Researcher: Part of this site on acireductone dioxygenase is a strand, with greasy and charged side chains close together. How does a 76-residue minibinder satisfy both backbone and side chains there?

The target sequence is MVEAWYIDDSEEDQRKPHRQEPNEPVTLQELLKLGISHWKMDADNYETDPELEKIRKERGYSWMDIVTIHKDKLPNYEEKLKLFFQEHLHLDDEIRYMLDGSGYFDVRNKDDKWIRIFMEKGDMITLPAGIYHRFTMDENNYAKAMRLFIGEPVWTAYNRPADSFEARKKYLQFLEQSA

The starting binder is QNYGFSPAAQRAFRRLMQLPIDVSDSKEEQLEMVRRFFESQGDEELYRKFEKDFRENESRFQNVWEFVAYLKQHYP

Modeller: Mostly through a loop. Binder I21 and V23 form backbone hydrogen bonds with target I66, while binder D22 and S24 bond to target T68. All structures and binding effects here are computed, with none measured.

Researcher: Call the best design so far the parent. The first trial swaps in Q18E and I21G. Binder Q18 grazes target R56, S62 and M64, and I21 has that backbone bond. Should I expect the pair to leave binding intact, or change it?

Modeller: Change it, for the worse, by prediction. No reliable pose emerges, so contacts cannot explain the loss. Glycine may loosen the loop, but neither swap is tested alone.

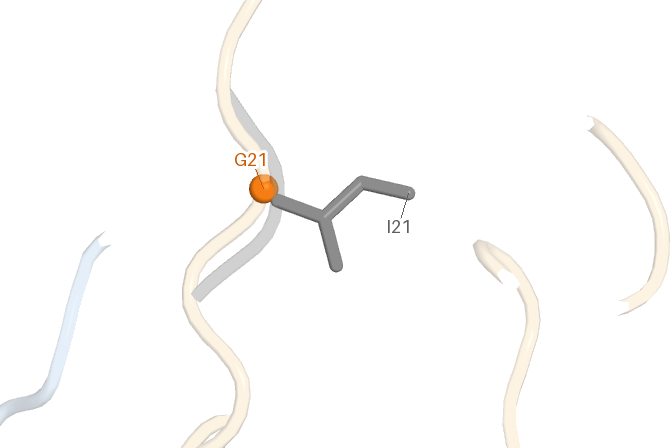
Binder swap I21G, with no target residue near enough to draw; close-ups show old side chains in gray, new in orange and target residues in blue. In every panel, a dashed line is a polar contact in that particular model; only those that persist from model to model count as bonds in the text.

Researcher: Do Q18N and W65K together weaken the interaction? Binder Q18 has only those glancing contacts, and W65 rests against target W63.

Modeller: No, the predicted interaction tightens, and this becomes the parent. N18 hydrogen-bonds to target R56. K65 lies against target W63 and D65 and bonds to the backbone of M64. Lysine plausibly suits an aromatic ring beside an acid, though this trial cannot divide the credit.

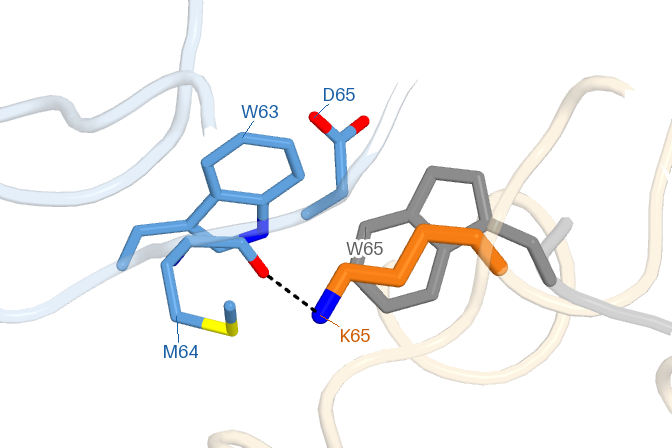
Binder W65K beside target W63, M64 and D65.

Researcher: Binder D25 forms a salt bridge with target K73. Does D25W compromise recognition?

Modeller: Yes, predicted recognition is severely compromised. The binder has no dependable placement, perhaps because tryptophan cannot supply the charge that pairs with the lysine.

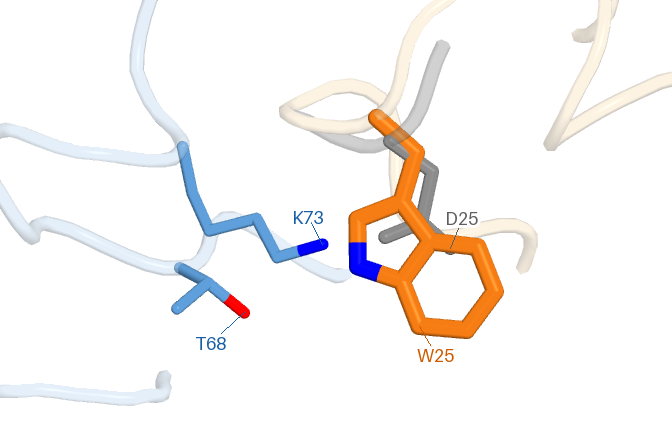
Binder D25W with target T68 and K73.

Researcher: Binder I21 and V23 pair with the backbone of target I66, and V23 also touches target D65. Should I expect I21G with V23L to leave binding intact, or change it?

Modeller: Change it, much for the worse, in the prediction. The pose is uncertain. Glycine and leucine both favor extended backbones less than the beta-branched residues they replace, which could undermine the pairing.

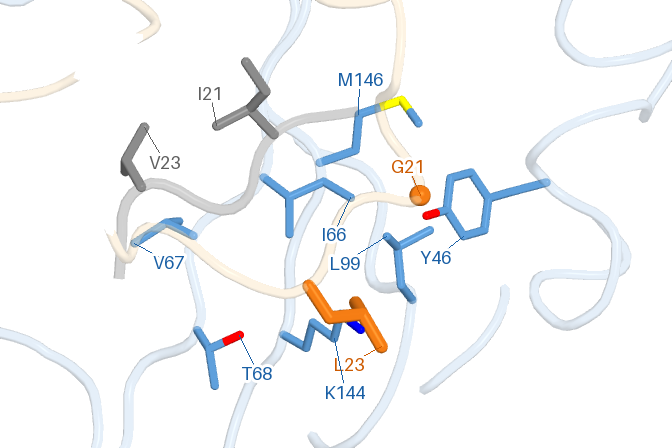
Binder V23L and I21G laid onto the parent's pose, near target Y46, I66, V67 and T68.

Researcher: Does D25Y, replacing the binder's salt-bridge partner for target K73, weaken the interaction?

Modeller: Yes, it greatly weakens the modelled interaction and leaves no trustworthy pose. Two neutral aromatics now fare alike, suggesting that this position needs its charge, its small size or both.

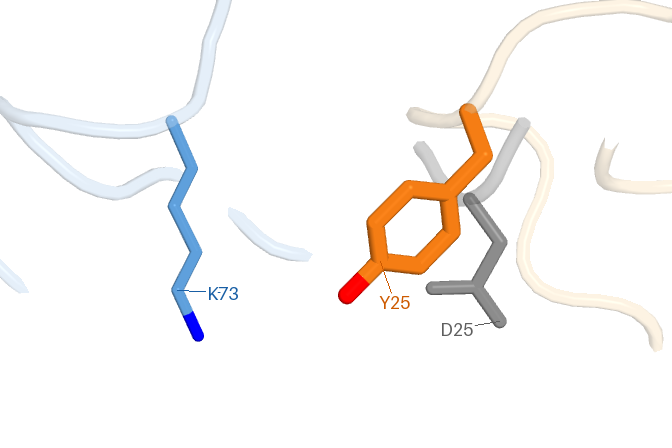
Binder D25Y with target K73.

Researcher: Binder A69 only brushes target E152. Does A69H compromise recognition?

Modeller: No, predicted recognition is essentially unaffected, and the parent keeps alanine. Histidine settles against target E152 and hydrogen-bonds to it. That bond may merely repay the cost of taking both groups out of water.

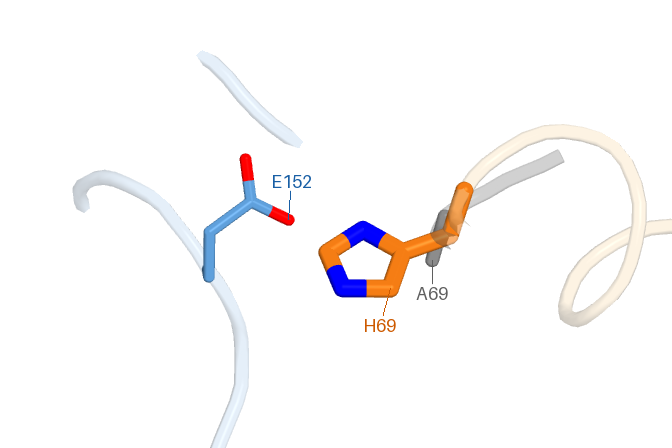
Binder A69H with target E152.

Researcher: Binder N18 hydrogen-bonds to target R56. Should I expect N18Q to leave binding intact, or change it?

Modeller: Change it, much for the better, by prediction, making a new parent. Q18 keeps the bond, while binder M17 gains packing against target W63 and G151 and a backbone bond with M64. The longer side chain may let its neighbor settle in. This parent differs from the start only by W65K, which isolates that swap's benefit.

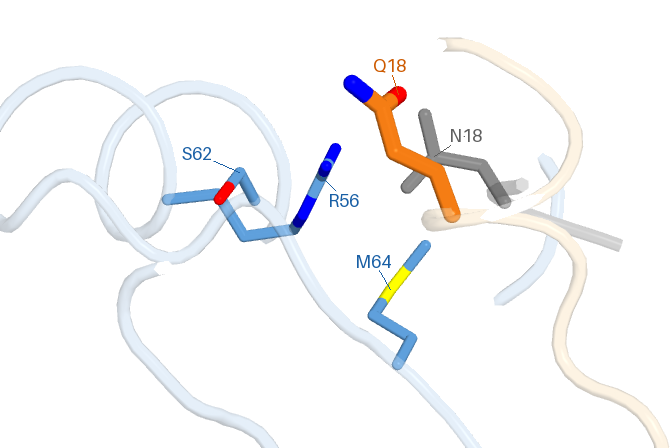
Binder N18Q with target R56, S62 and M64.

Researcher: Binder D22 and S24 both hydrogen-bond to target T68. D22 also touches target I66, and S24 nestles against target K73 and L74. Do D22E and S24D weaken the interaction?

Modeller: Yes, the computed interaction is far weaker, with no convincing pose. Both swaps enlarge short polar residues and could spoil their hydrogen-bond geometry. Another acid near binder D25 might also add repulsion.

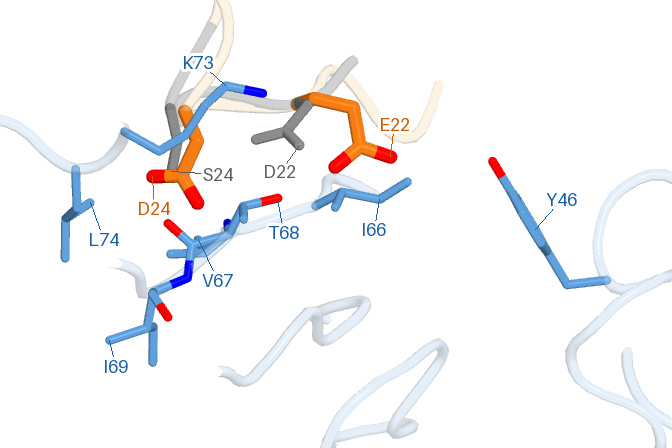
Binder S24D and D22E laid onto the parent's pose, near target I66, T68, K73 and L74.

Researcher: Binder Q73 leans on target E152. Does Q73S compromise recognition?

Modeller: Yes, predicted recognition is compromised. Serine makes no lasting target contact, and binder M17 loses its backbone bond to target M64 and its packing with G151 and E152. Glutamine's reach may steady this whole side of the interface.

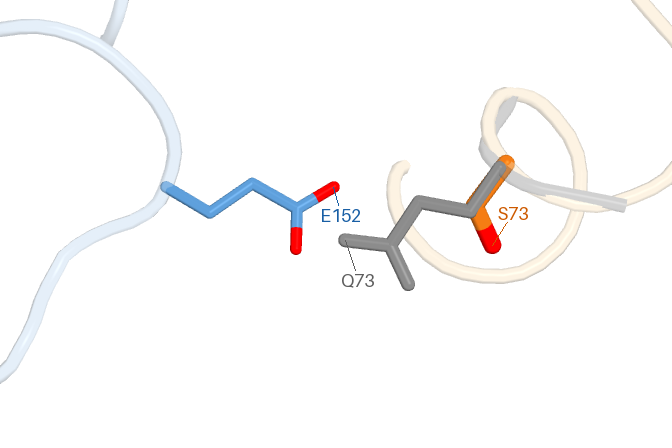
Binder Q73S near target E152, with the parent laid onto the new pose.

Researcher: Binder K65 contacts target W63 and D65 and bonds to the M64 backbone. Should I expect K65I to leave binding intact, or change it?

Modeller: Change it, greatly for the worse, as modelled. Isoleucine keeps the packing, but its side chain cannot donate the hydrogen bond. Binder M17 also loses its hold on target M64, G151 and E152. New contacts from binder Q18 to the target's S62 backbone, and from binder D22 to target V67, apparently do not compensate.

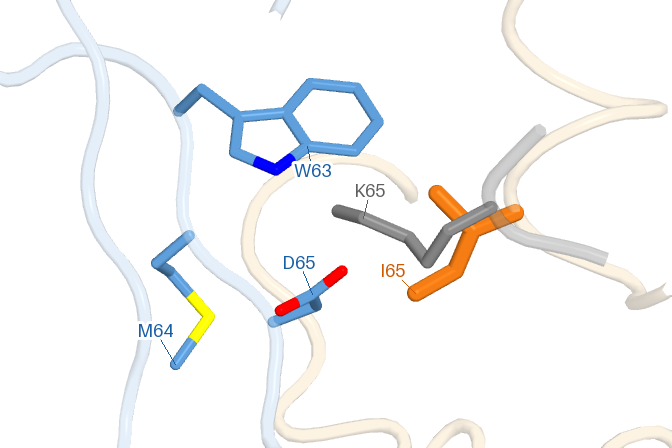
Binder K65I with target W63, M64 and D65.

Researcher: Binder Q18 bonds to target R56, and binder D22 to both side chain and backbone of target T68. Do Q18L and D22N weaken the interaction?

Modeller: Yes, they sharply weaken the predicted interaction. L18 has no stable contact. N22 still touches target I66 and bonds to T68 but loses the bond to its backbone, perhaps because an amide is a poorer acceptor than a carboxylate. Binder M17 loses contacts with target W63, M64 and G151. Either swap could be responsible.

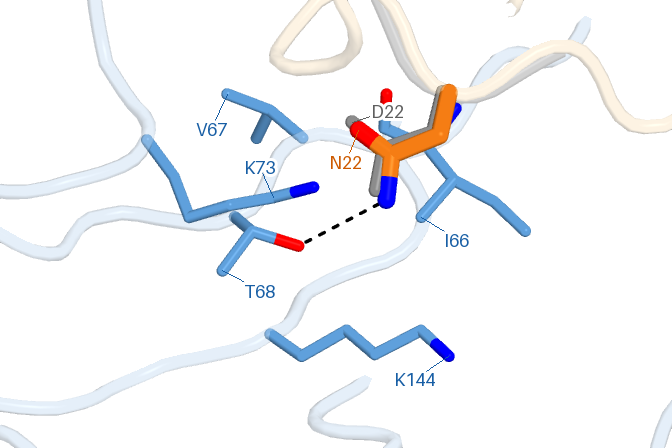
Binder D22N with target I66, V67 and T68.

Researcher: Does K65Y compromise recognition? It replaces the binder lysine that meets target W63, M64 and D65.

Modeller: Yes, computed recognition suffers badly. Tyrosine retains only the packing against target D65, and binder M17 loses contacts with target W63, M64 and G151, although binder Q18, P20 and D22 gain others. A hydroxyl on a rigid ring seems a poor substitute for a flexible, charged donor.

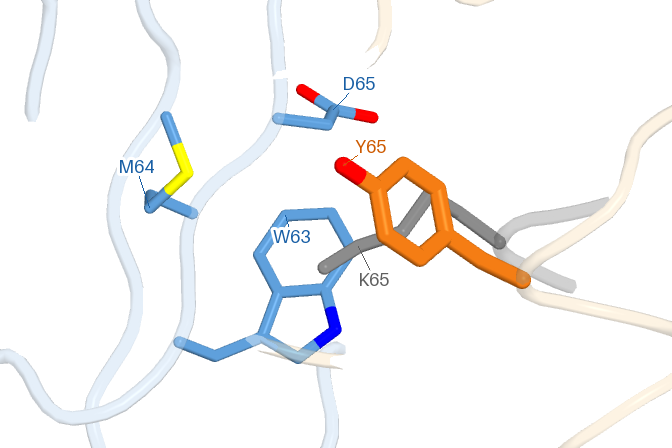
Binder K65Y with target W63, M64 and D65.

Researcher: Binder S40 has no regular target contact, while K65 has its packing and its bond to target M64. Should I expect S40E with K65W to leave binding intact, or change it?

Modeller: Change it, far for the worse, by prediction. E40 stays off the interface. Tryptophan touches target W63 and D65 without the M64 bond, and binder M17 loses its own bond there. The earlier comparison of tryptophan and lysine points to K65W, though S40E may contribute.

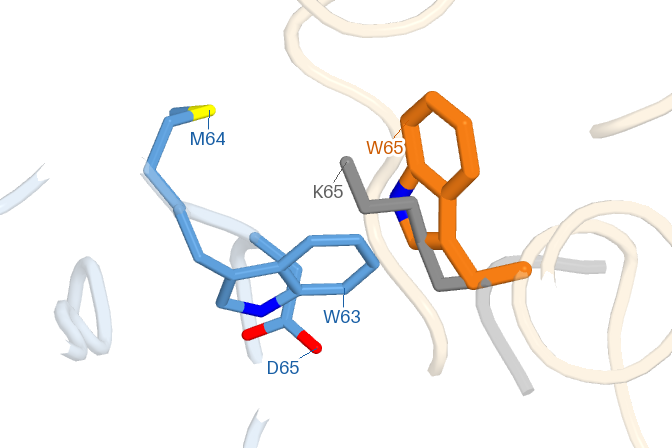
Binder K65W with target W63, M64 and D65.

Researcher: Binder Q18 bonds to target R56, and binder K72 lies against target E152. Do Q18K and K72V weaken the interaction?

Modeller: No, the predicted interaction tightens, and both swaps pass into the parent. V72 still meets target E152, while K18 only skims target R56, S62 and M64. These contacts do not explain the gain, and neither swap can be credited alone.

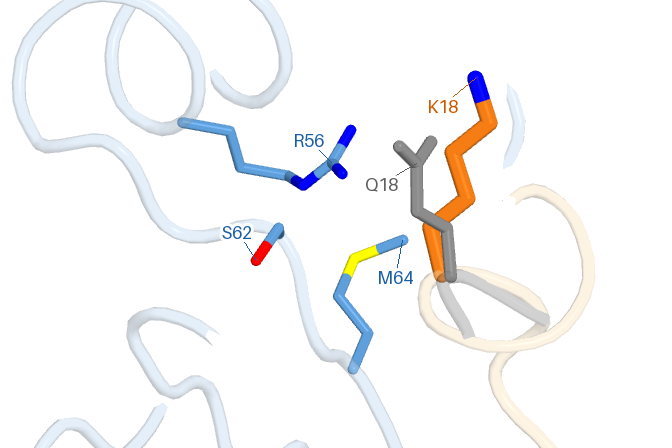
Binder Q18K with target R56, S62 and M64.

Researcher: Do N57S and K65W compromise recognition? Binder N57 makes no persistent target contact, and K65 still engages target W63, M64 and D65.

Modeller: Yes, modelled recognition is heavily compromised. There is no reliable pose to inspect. Losing lysine is the likelier cause given the other variants at that position, but N57S is untested alone.

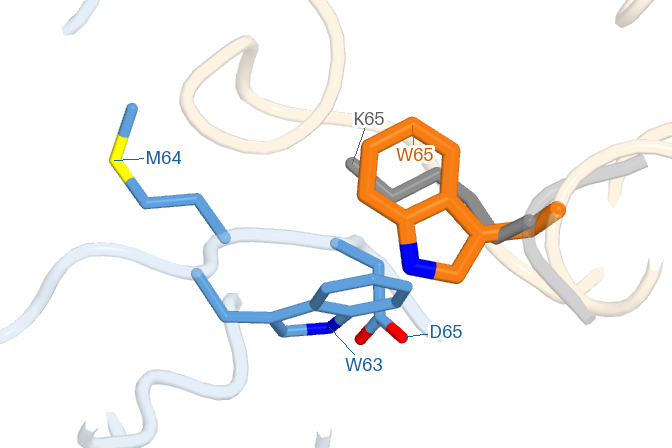
Binder K65W laid onto the parent's pose, near target W63, M64 and D65.

Researcher: Binder D22 touches target I66 and hydrogen-bonds to T68. Should I expect D22I to leave binding intact, or change it?

Modeller: Change it, much for the worse, in the prediction, with the placement unresolved. Isoleucine's side chain cannot make those hydrogen bonds, which suggests they matter more than a greasy surface here.

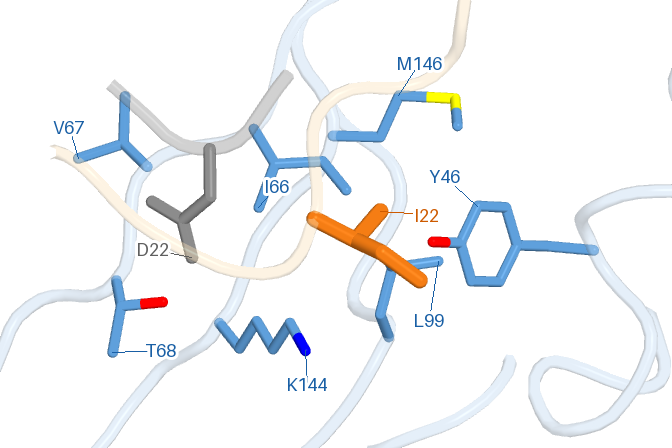
Binder D22I laid onto the parent's pose, near target I66, V67 and T68.

Researcher: Binder I21 bonds to the target backbone at I66, and binder K65 does so at M64. Do I21Y and K65I weaken the interaction?

Modeller: Yes, the expected interaction is far weaker, and no pose is credible. K65I is already costly alone in the earlier parent, so this says little about tyrosine at binder position 21.

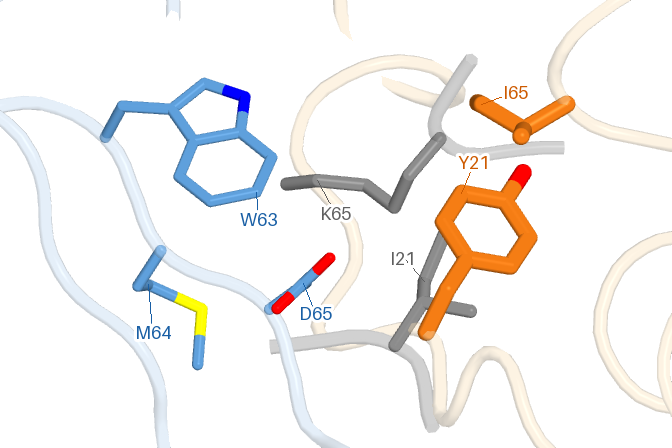
Binder I21Y and K65I, with target W63, M64 and D65.

Researcher: Which design comes out best overall?

Modeller: The one carrying Q18K, W65K and K72V, which is predicted to bind far better than the start, with a confidently modelled interface.

Its sequence is QNYGFSPAAQRAFRRLMKLPIDVSDSKEEQLEMVRRFFESQGDEELYRKFEKDFRENESRFQNVKEFVAYLVQHYP

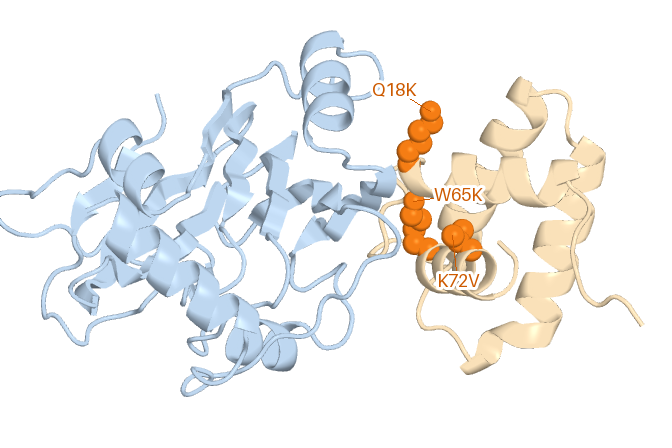
The whole final complex, with the target pale blue, the binder pale orange and side chains that differ from the start as orange spheres.

Researcher: What does this target want from a binder?

Modeller: The predictions favor a loop that pairs with the backbone of target I66, here through beta-branched I21 and V23, with binder P20 against target Y46. They favor short polar residues alongside: binder D22 and S24 bonding to target T68, and an acid at binder 25 facing target K73.

At binder 65 they favor lysine over tryptophan, tyrosine or isoleucine, probably because it both packs against target W63 and D65 and bonds to the M64 backbone. The best designs also seat binder M17 against that backbone. Around target E152, binder R14 forms a salt bridge while V72 and Q73 pack. Binder 18 does better with glutamine than asparagine, and accepts lysine alongside V72.

The predictions argue against aromatics at binder 25, isoleucine at 22 and shortening 73 to serine. Less certainly, since the swaps come in pairs, they disfavor glycine at 21 and larger residues at 22 through 24.